# Minibinder design against a Halomonadaceae DUF6455 protein

The target is a DUF6455 domain-containing protein from Halomonadaceae.

Target sequence: MERLSDYIQGERVVRELRCHAPEALEEMAGDLQQPLSPPLERALARSLDDRRVADFRSSEVLMPAMMTTFAVSRASIEGDELAKLEASCNRCESVGRCWQAMRSHADAETCRDFCPNAEAFIRHRGEVEPRGE

Starting binder: MSKKKKSKKMKKYLKKIKKLFKESGIKDDLSFLKLVLKVAKKIEKGEDEEEIIEEIIKEVEEL

In silico complex, binder last:
């Protein structure tokens, strides 16, 4: 069980990374599989919500994982609609929550509570599934 | 040093620090990031590669 001092250190380390090594912060945020201690995960989620992780693009990191959560392949969505979904994802105000959900493999029902694209993904679920997915 | 060149150097050292932590069995992510920060600051000060690598090895051994 992590102590309050660990959470204080996590916030401080992430703040300093933003200034001195933003590429390390981006790499951590972009690797959804890398284990993170709760203090660092919380601090990084906060930086994502504050849009303080340089070069992080939700549509590149989070949207593929969200589409997997809803069982939607990228090929099932036409380019014009796909671009609109990507833009919506990049404007999302729930980046930290989405990021934590994707790291913890939250189910589709949980993600409907916050994902602005959830209804669109539900519409595409199972419409066109490439053989051999 | 340009921002792009600093970033490229930082990514190289990041790989080395990850490798050393894995080889040493150290899983403490706060300690890992504190070392990353120390290295980033040394790059800003213009310390050479040999000095930076020596500091990485020393810090990992002290963990």
């Amino acid at each position: 069980m992590e102590r309050l001092s660990d959470y204080i250190q996590g916030e401080r380390v992430v703040r300093e990374l933003r200034c001195h090594a933003p590429e390390a912060l981006e790499e951590m945020a972009g690797d959804l599989q890398q284990p993170l201690s709760p203090p660092l995960e919380r601090a990084l989620a906060r930086s994502l919500d504050d849009r303080r992780v340089a070069d992080f693009r939700s549509s590149e990191v989070l949207m593929p994982a969200m589409m997997t959560t809803f069982a939607v392949s990228r090929a099932s969505i036409e380019g014009d609609e796909l671009a609109k979904l990507e833009a919506s994802c990049n404007r999302c105000e729930s980046v930290g929550r989405c990021w934590q959900a994707m790291r913890s493999h939250a189910d589709a029902e949980t993600c409907r509570d916050f994902c602005p694209n959830a209804e669109a993904f539900i519409r595409h679920r199972g419409e066109v599934e490439p053989r051999g997915e | 040093m340009s921002k792009k060149k600093k970033s490229k150097k930082m990514k190289k050292y990041l790989k080395k620090i990850k490798k050393l932590f894995k080889e040493s069995g150290i899983k403490d992510d706060l300690s890992f990031l504190k070392l990353v920060l120390k290295v980033a600051k040394k790059i800003e000060k213009g310390e050479d590669e040999e000095e930076i690598i020596e500091e990485i090895i020393k810090e990992v051994e002290e963990l």

All structures and binding outcomes here are computed predictions, not laboratory measurements.

## 1. Mutant D29S+L37K

In the D29S+L37K mutant, the binder's predicted hold on the target is far weaker. In the starting design, binder D29 hydrogen-bonds to target S37, and binder L37 lies against target V13, E16 and L17. The mutant has no reliable modelled placement, so its contacts are unknown. Putting a charged lysine against that partly hydrophobic patch is a plausible cost. The starting design stays.

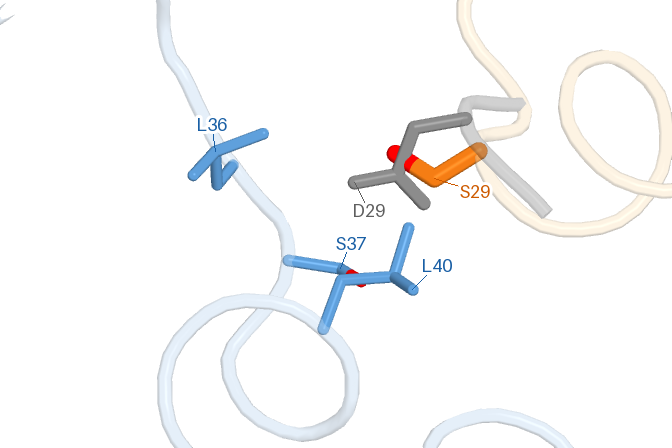
D29S near target L36, S37 and L40, with the mutant laid onto the earlier pose (old side chain gray, new one orange, target residues blue). Throughout, dashed lines are the polar contacts of just the one model drawn; some don't hold up in repeat predictions, and the text doesn't count them.

## 2. Mutant M10V+K11P+L37V+E44Q

With M10V+K11P+L37V+E44Q, the binder is predicted to grip the target worse. Binder V10 loses methionine's packing on target A21 and E23, and the shorter V37 no longer reaches target V13. Binder Q44 preserves the hydrogen bond to target H20. Binder P11 still touches target E23, but proline may strain the first helix. The edits are dropped.

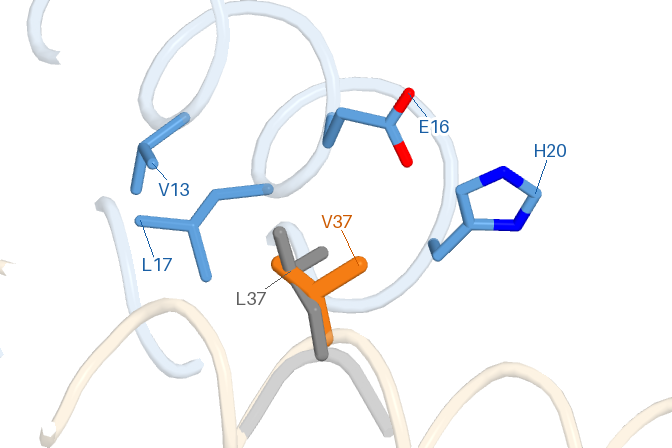
L37V with target V13, E16, L17 and H20.

## 3. Mutant D29M+K41L

If D29M+K41L is made, the binder is expected to bind far worse. Binder M29 rests on target Q34 and L36, giving up aspartate's hydrogen bonds to the side chain and backbone of target S37. Binder L41 still meets target H20 but cannot replace lysine's salt bridge to target E16. Either loss of polar pairing could explain the result, and neither edit is kept.

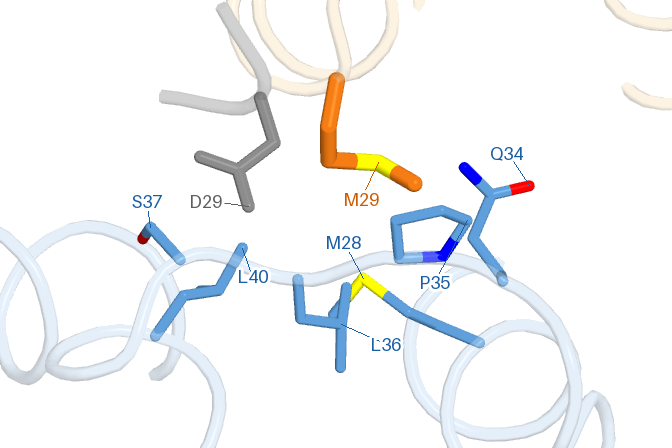
D29M with target M28, Q34, L36, S37 and L40.

## 4. Mutant L14I+L33F+L37A+K41L

The L14I+L33F+L37A+K41L mutant has a far weaker predicted hold, and no dependable bound structure emerges. Beforehand, binder L14 touches target A24, while binder L33 sits among target V13, L17, M28 and L40. Phenylalanine may crowd that hollow, while L37A trims the neighbouring packing and K41L removes the charge facing target E16. The starting design remains the best so far.

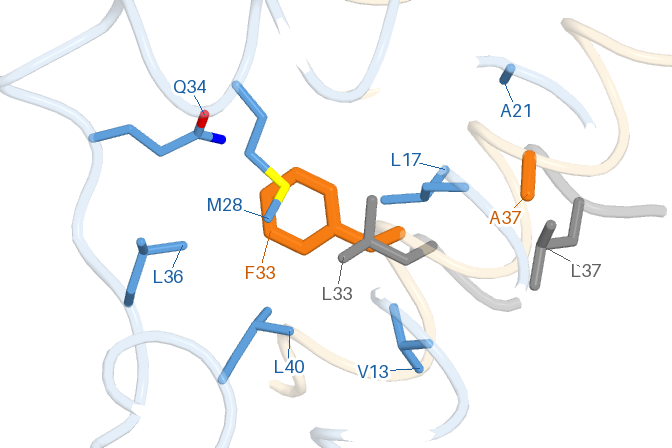
L33F and L37A with target V13, L17, M28 and L40.

## 5. Mutant K11R+L14Y

With K11R+L14Y, the binder is predicted to grip the target better. Binder R11 keeps lysine's contact with target E23 and adds salt bridges to target E26 and E27. Where leucine touched only target A24, binder Y14 also covers target E27 and M28 and hydrogen-bonds to target Q34. Binder K18 shifts from target E27 to D31 and Q34, and binder K15 pairs with target E27.

Arginine's broad charged tip suits an acidic cluster, and tyrosine offers a packing surface with a polar end, so both may contribute. This becomes the best design so far.

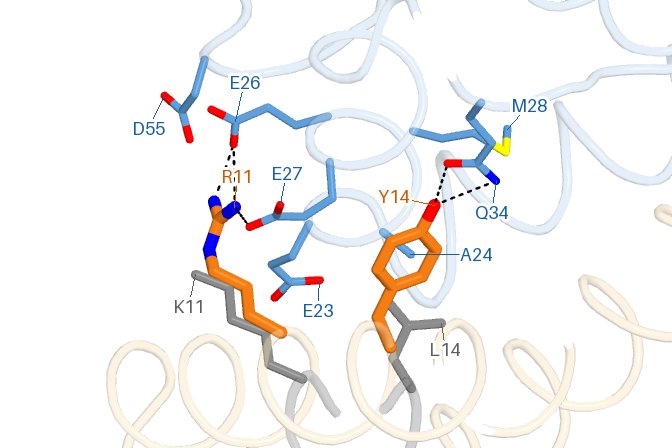
L14Y and K11R with target E23, A24, E26, E27, M28 and Q34.

## 6. Mutant F32E+A40F

If F32E+A40F is made, predicted binding is far worse. Binder F32 only grazes target Q34, and glutamate there finds no lasting partner. Binder F40 keeps alanine's contact with target A21 but loses target H20, while binder M10 and R11 lose packing on target E23. The large ring may wedge the first helix away, or losing F32 may loosen the binder's own fold. Both edits are discarded.

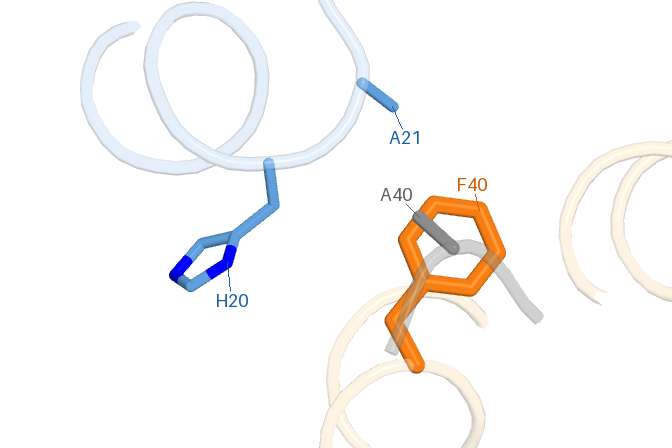
A40F with target H20 and A21.

## 7. Mutant Y14R+L37H

In the Y14R+L37H mutant, the predicted hold is far weaker, with no trustworthy placement on the target. The edits remove the binder's tyrosine ring from target A24, E27 and M28 and its leucine from target E16 and L17. More polar replacements probably suit these packing sites poorly, even with acidic residues nearby. The design from mutant 5 stays.

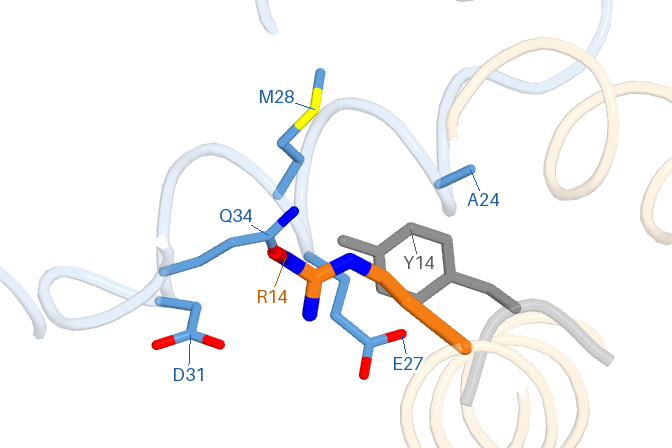
Y14R with target A24, E27, M28, D31 and Q34.

## 8. Mutant K15I+D29E

With K15I+D29E, the predicted grip is about the same. Binder E29 reproduces aspartate's hydrogen bonds to target S37 and its packing on target L40. Binder I15 gives up the salt bridge to target E27, and some packing elsewhere slips, including binder L33 on target L17. The K15 salt bridge therefore seems dispensable, but the edits are not adopted.

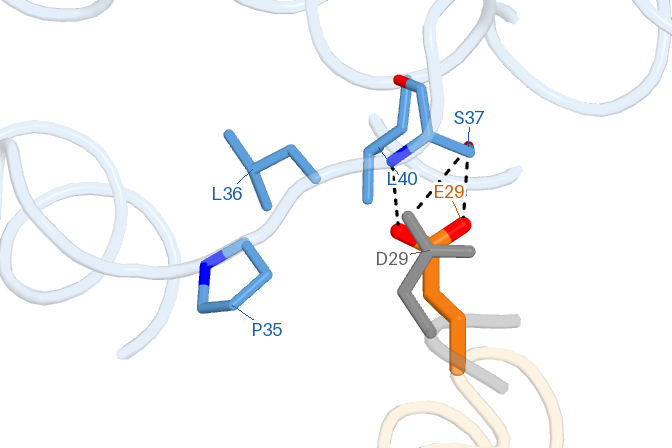
D29E with target P35, L36, S37 and L40.

## 9. Mutant Y14D+A40S

If Y14D+A40S is made, the binder is expected to bind far worse, and its position becomes uncertain. Aspartate at binder position 14 cannot match tyrosine's coverage of target A24 and M28, and it brings negative charge toward target E27. That seems a larger disturbance than adding a hydroxyl to binder A40, beside target H20 and A21, though the edits are not separated. Neither is kept.

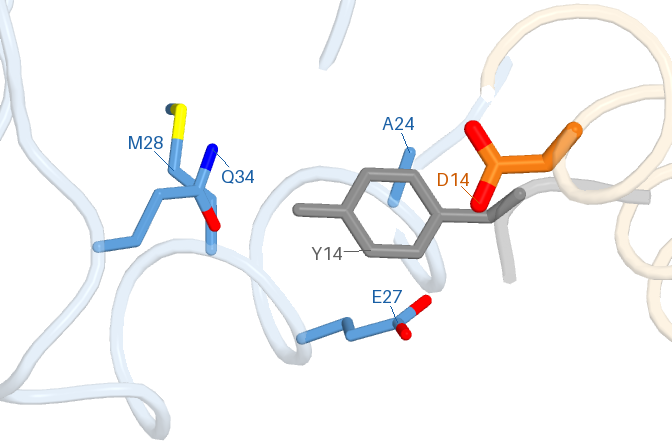
Y14D with target A24, E27, M28 and Q34.

## 10. Mutant R11Y+L37M+A40M+E44Y

The R11Y+L37M+A40M+E44Y mutant holds the target far more weakly in the prediction, and it docks differently. Binder Y11 trades arginine's salt bridges for packing on target A24, E27 and M28 and a hydrogen bond to target D31. Binder M37 moves toward target V13, M40 moves from target H20 and A21 to E16 and L17, and Y44 touches target H20 without glutamate's hydrogen bond. The added bulk may not fit the earlier arrangement. The edits are dropped.

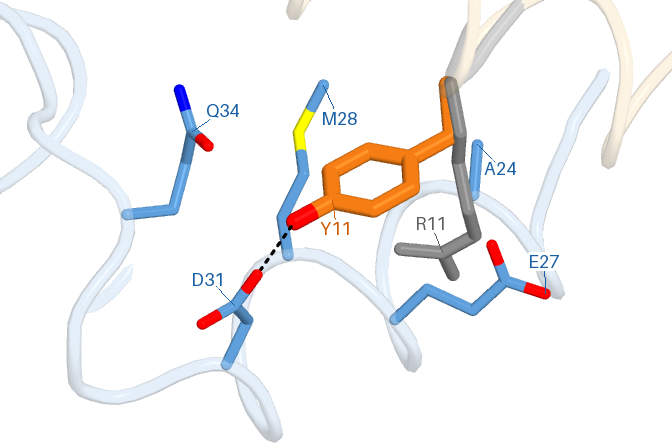
R11Y with target A24, E27, M28, D31 and Q34, with the old binder laid onto the new pose.

## 11. Mutant K15P+K41Q

With K15P+K41Q, the predicted grip is far worse. Neither new residue stays in touch with the target, so the binder's salt bridges from K15 to target E27 and from K41 to target E16 disappear. Binder E44 also loses its hydrogen bond to target H20. Since mutant 8 tolerates losing the K15 charge, proline's disruption of the helix and the loss of K41 are likelier causes. Neither edit carries forward.

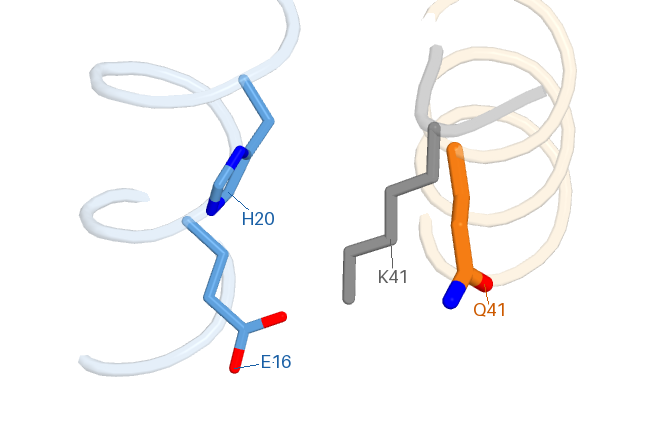
K41Q with target E16 and H20.

## 12. Mutant S7M+D29N+F32Y+E44D

If S7M+D29N+F32Y+E44D is made, predicted binding is far worse. Binder M7 loses serine's hydrogen bond to target E23. Binder N29 leaves target S37 to bond with target Q34 and the P35 backbone, while binder Y32 settles on target M28 and D44 still bonds to target H20. Binder M10 and R11 lose packing on target E23, suggesting a shift that the new contacts do not repay. The design from mutant 5 stays.

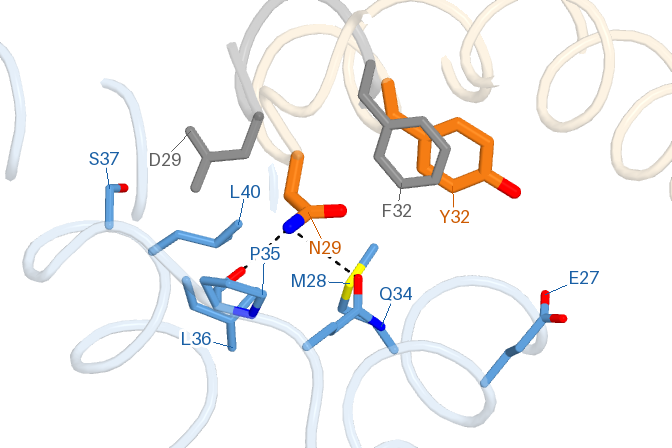
D29N and F32Y with target M28, Q34, P35, L36 and S37.

## 13. Mutant M10I+D29S+L30M+L33A

In the M10I+D29S+L30M+L33A mutant, the predicted hold is stronger. Binder I10 keeps the packing on target A21 and E23. Binder S29 retains the hydrogen bond to the target S37 backbone and leans on target L36, while binder M30 extends beyond target Q9 and V13 to P39. Binder A33 keeps only target L40 from leucine's broad contact, yet binder K34 now reaches target Q9 and V13, and binder L37 gains target H20.

Smaller side chains may let the second helix settle more snugly, though no single edit can be credited. D29S also appears in mutant 1, which points toward L37K as the problem there. This becomes the best design so far.

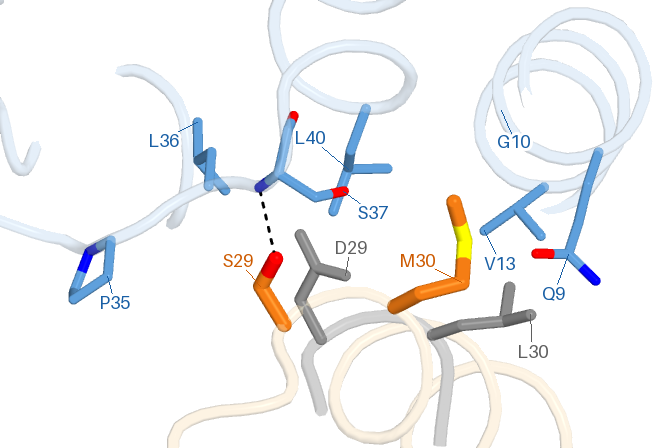
L30M and D29S with target Q9, V13, L36, S37 and L40.

## 14. Mutant S7N+R11N+A33W+K34Q

With S7N+R11N+A33W+K34Q, the binder is predicted to grip worse. Binder N7 still bonds to target E23, but N11 loses arginine's salt bridges and Q34 only brushes target Q9 and V13. Binder W33 spreads over target L17, A24, M28 and L40, while binder Y14 comes off target A24 and M28. Tryptophan may be displacing useful packing as it adds its own. The edits are discarded.

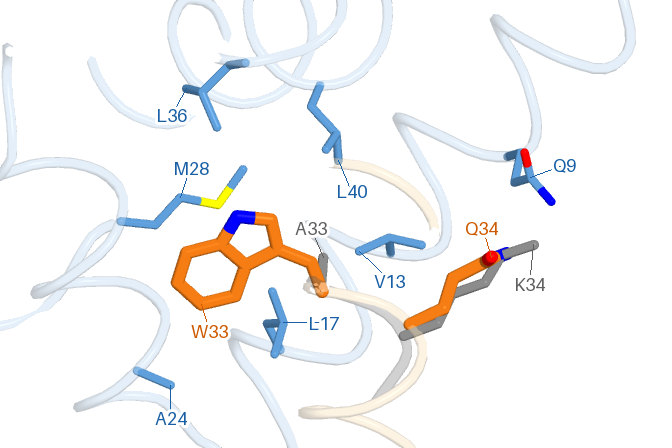
A33W and K34Q with target Q9, V13, L17, A24, M28 and L40.

## 15. Mutant I10Y+R11K+M30K+L37R

If I10Y+R11K+M30K+L37R is made, the binder is expected to bind far worse, and no convincing complex forms. Charged side chains replace binder M30, which lay on target V13 and P39, and binder L37, which lay on target L17. Burying those charges is probably costly. Binder Y10 may also crowd target A21, and K11 may pair less fully with the target's glutamates. None of the edits is kept.

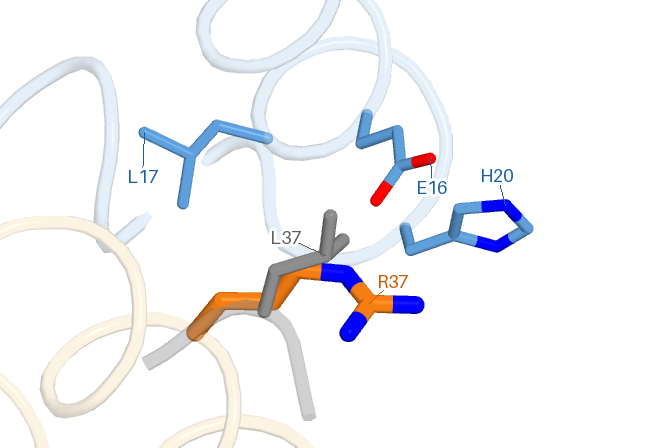
L37R with target E16, L17 and H20.

## 16. Mutant K5E+R11K+A33P+E44K

The K5E+R11K+A33P+E44K mutant has a weaker predicted hold. Binder position 5 stays clear of the target. Binder K11 keeps the salt bridge to target E26 but not E27, and K44 bonds to the backbone of target H20. Binder P33 touches target V13 instead of L40 and may distort the second helix, while binder I10 and A40 lose target A21 and H20, respectively. The design from mutant 13 stays.

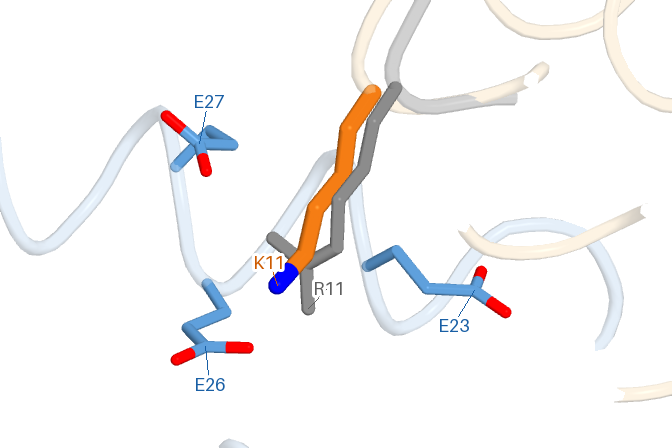
R11K with target E23, E26 and E27.

## 17. Mutant K6S+R11M+A40Y+E44F

With K6S+R11M+A40Y+E44F, the predicted grip is far worse. Binder S6 and F44 lose their predecessors' hydrogen bonds to target H20, and binder M11 lies along target E23, A24 and E27 without salt bridges. Binder Y40 bonds to the target H20 backbone, but binder L37 and K41 lose their packing on that histidine. As in mutants 6 and 10, a large residue at binder position 40 may crowd its neighbours out. The edits are dropped.

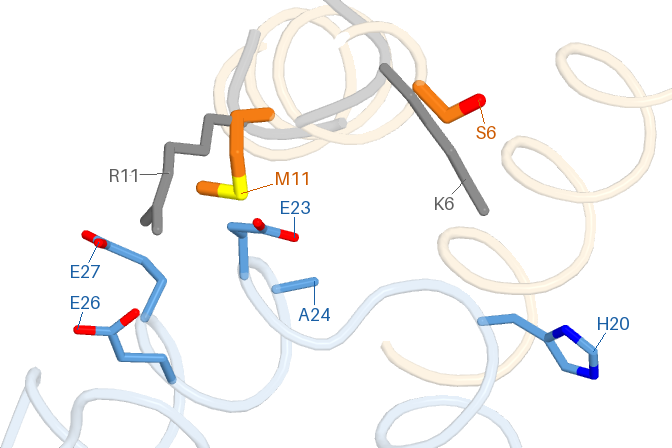
R11M and K6S with target H20, E23, A24, E26 and E27.

## 18. Mutant R11K+G25K+M30F+E44A

If R11K+G25K+M30F+E44A is made, the binder is expected to bind about equally well. Binder F30 keeps methionine's contacts and adds target G10 and L40, while binder K25, in the loop, stays off the target. Binder K11 touches target E27 without a salt bridge, and A44 leaves target H20. The broader packing, with a new salt bridge from binder K3 to target D55, may offset these losses. The edits are not adopted.

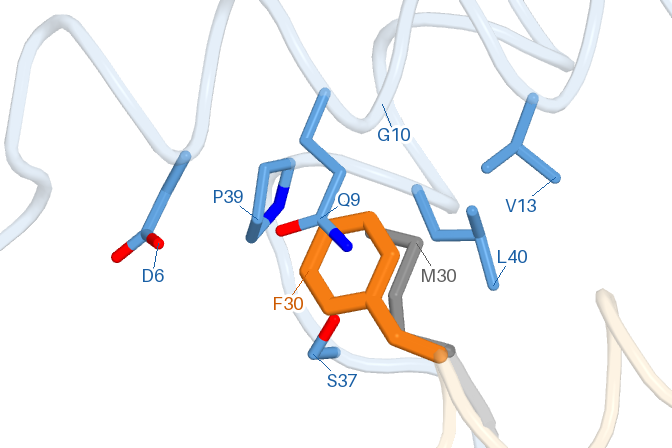
M30F with target Q9, G10, V13, P39 and L40.

## 19. Mutant F32Y+A33V+K34H+L37T

In the F32Y+A33V+K34H+L37T mutant, the predicted hold is weaker. Binder Y32, like phenylalanine, only skims target Q34, and binder V33 adds packing on target V13, L17 and M28. However, binder H34 loses lysine's contact with target Q9 and V13, and the shorter, more polar T37 loses target L17. Those losses may outweigh the packing gained at position 33. The edits are not kept.

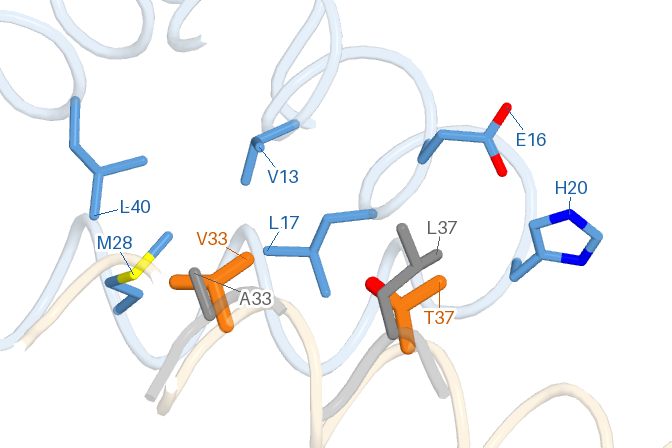
A33V and L37T with target V13, E16, L17, H20, M28 and L40.

## The best design

The best design overall is mutant 13, which carries M10I+K11R+L14Y+D29S+L30M+L33A relative to the start. It is predicted to bind far better than the starting design, and its interface is modelled with confidence.

Final binder: MSKKKKSKKIRKYYKKIKKLFKESGIKDSMSFAKLVLKVAKKIEKGEDEEEIIEEIIKEVEEL

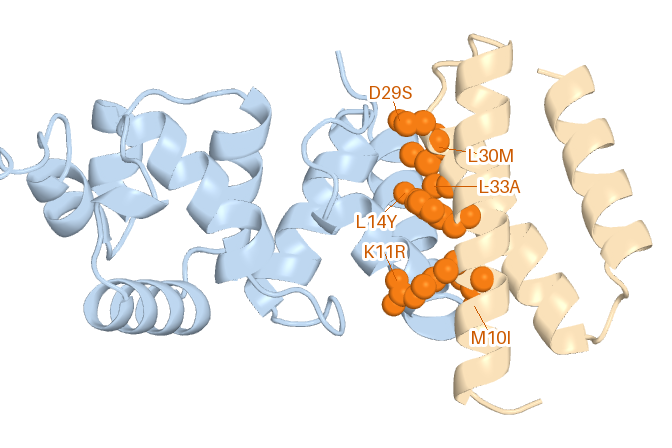
The whole final complex, with the target pale blue, the binder pale orange and side chains that differ from the start as orange spheres.

## What this target wants from a binder

On the binder's first helix, the predictions favor arginine at position 11, facing target E23, E26 and E27, and tyrosine at 14, covering target A24 and M28 and bonding to target Q34. These edits arrive together, so their shares are unknown. Binder I10 packs on target A21 and E23, and binder K18 pairs with target D31.

On the second helix, they favor a side chain at binder position 29 that bonds to the target S37 backbone, as serine, aspartate and glutamate can. Binder position 30 suits methionine or phenylalanine against target V13 and P39, with a small residue at 33 beside it. Leucine at binder position 37, against target L17, is a firm preference, since every mutant replacing it fares worse, although always with other edits. Near target H20, the favored binder residues are alanine at 40 and lysine at 41, which pairs with target E16. Binder K15 and E44 appear more replaceable.

The predictions disfavor charge at binder positions 14 and 37, bulk at 40 and proline within either helix. Extra contacts at one position are no sure gain, because they often come with lost packing nearby.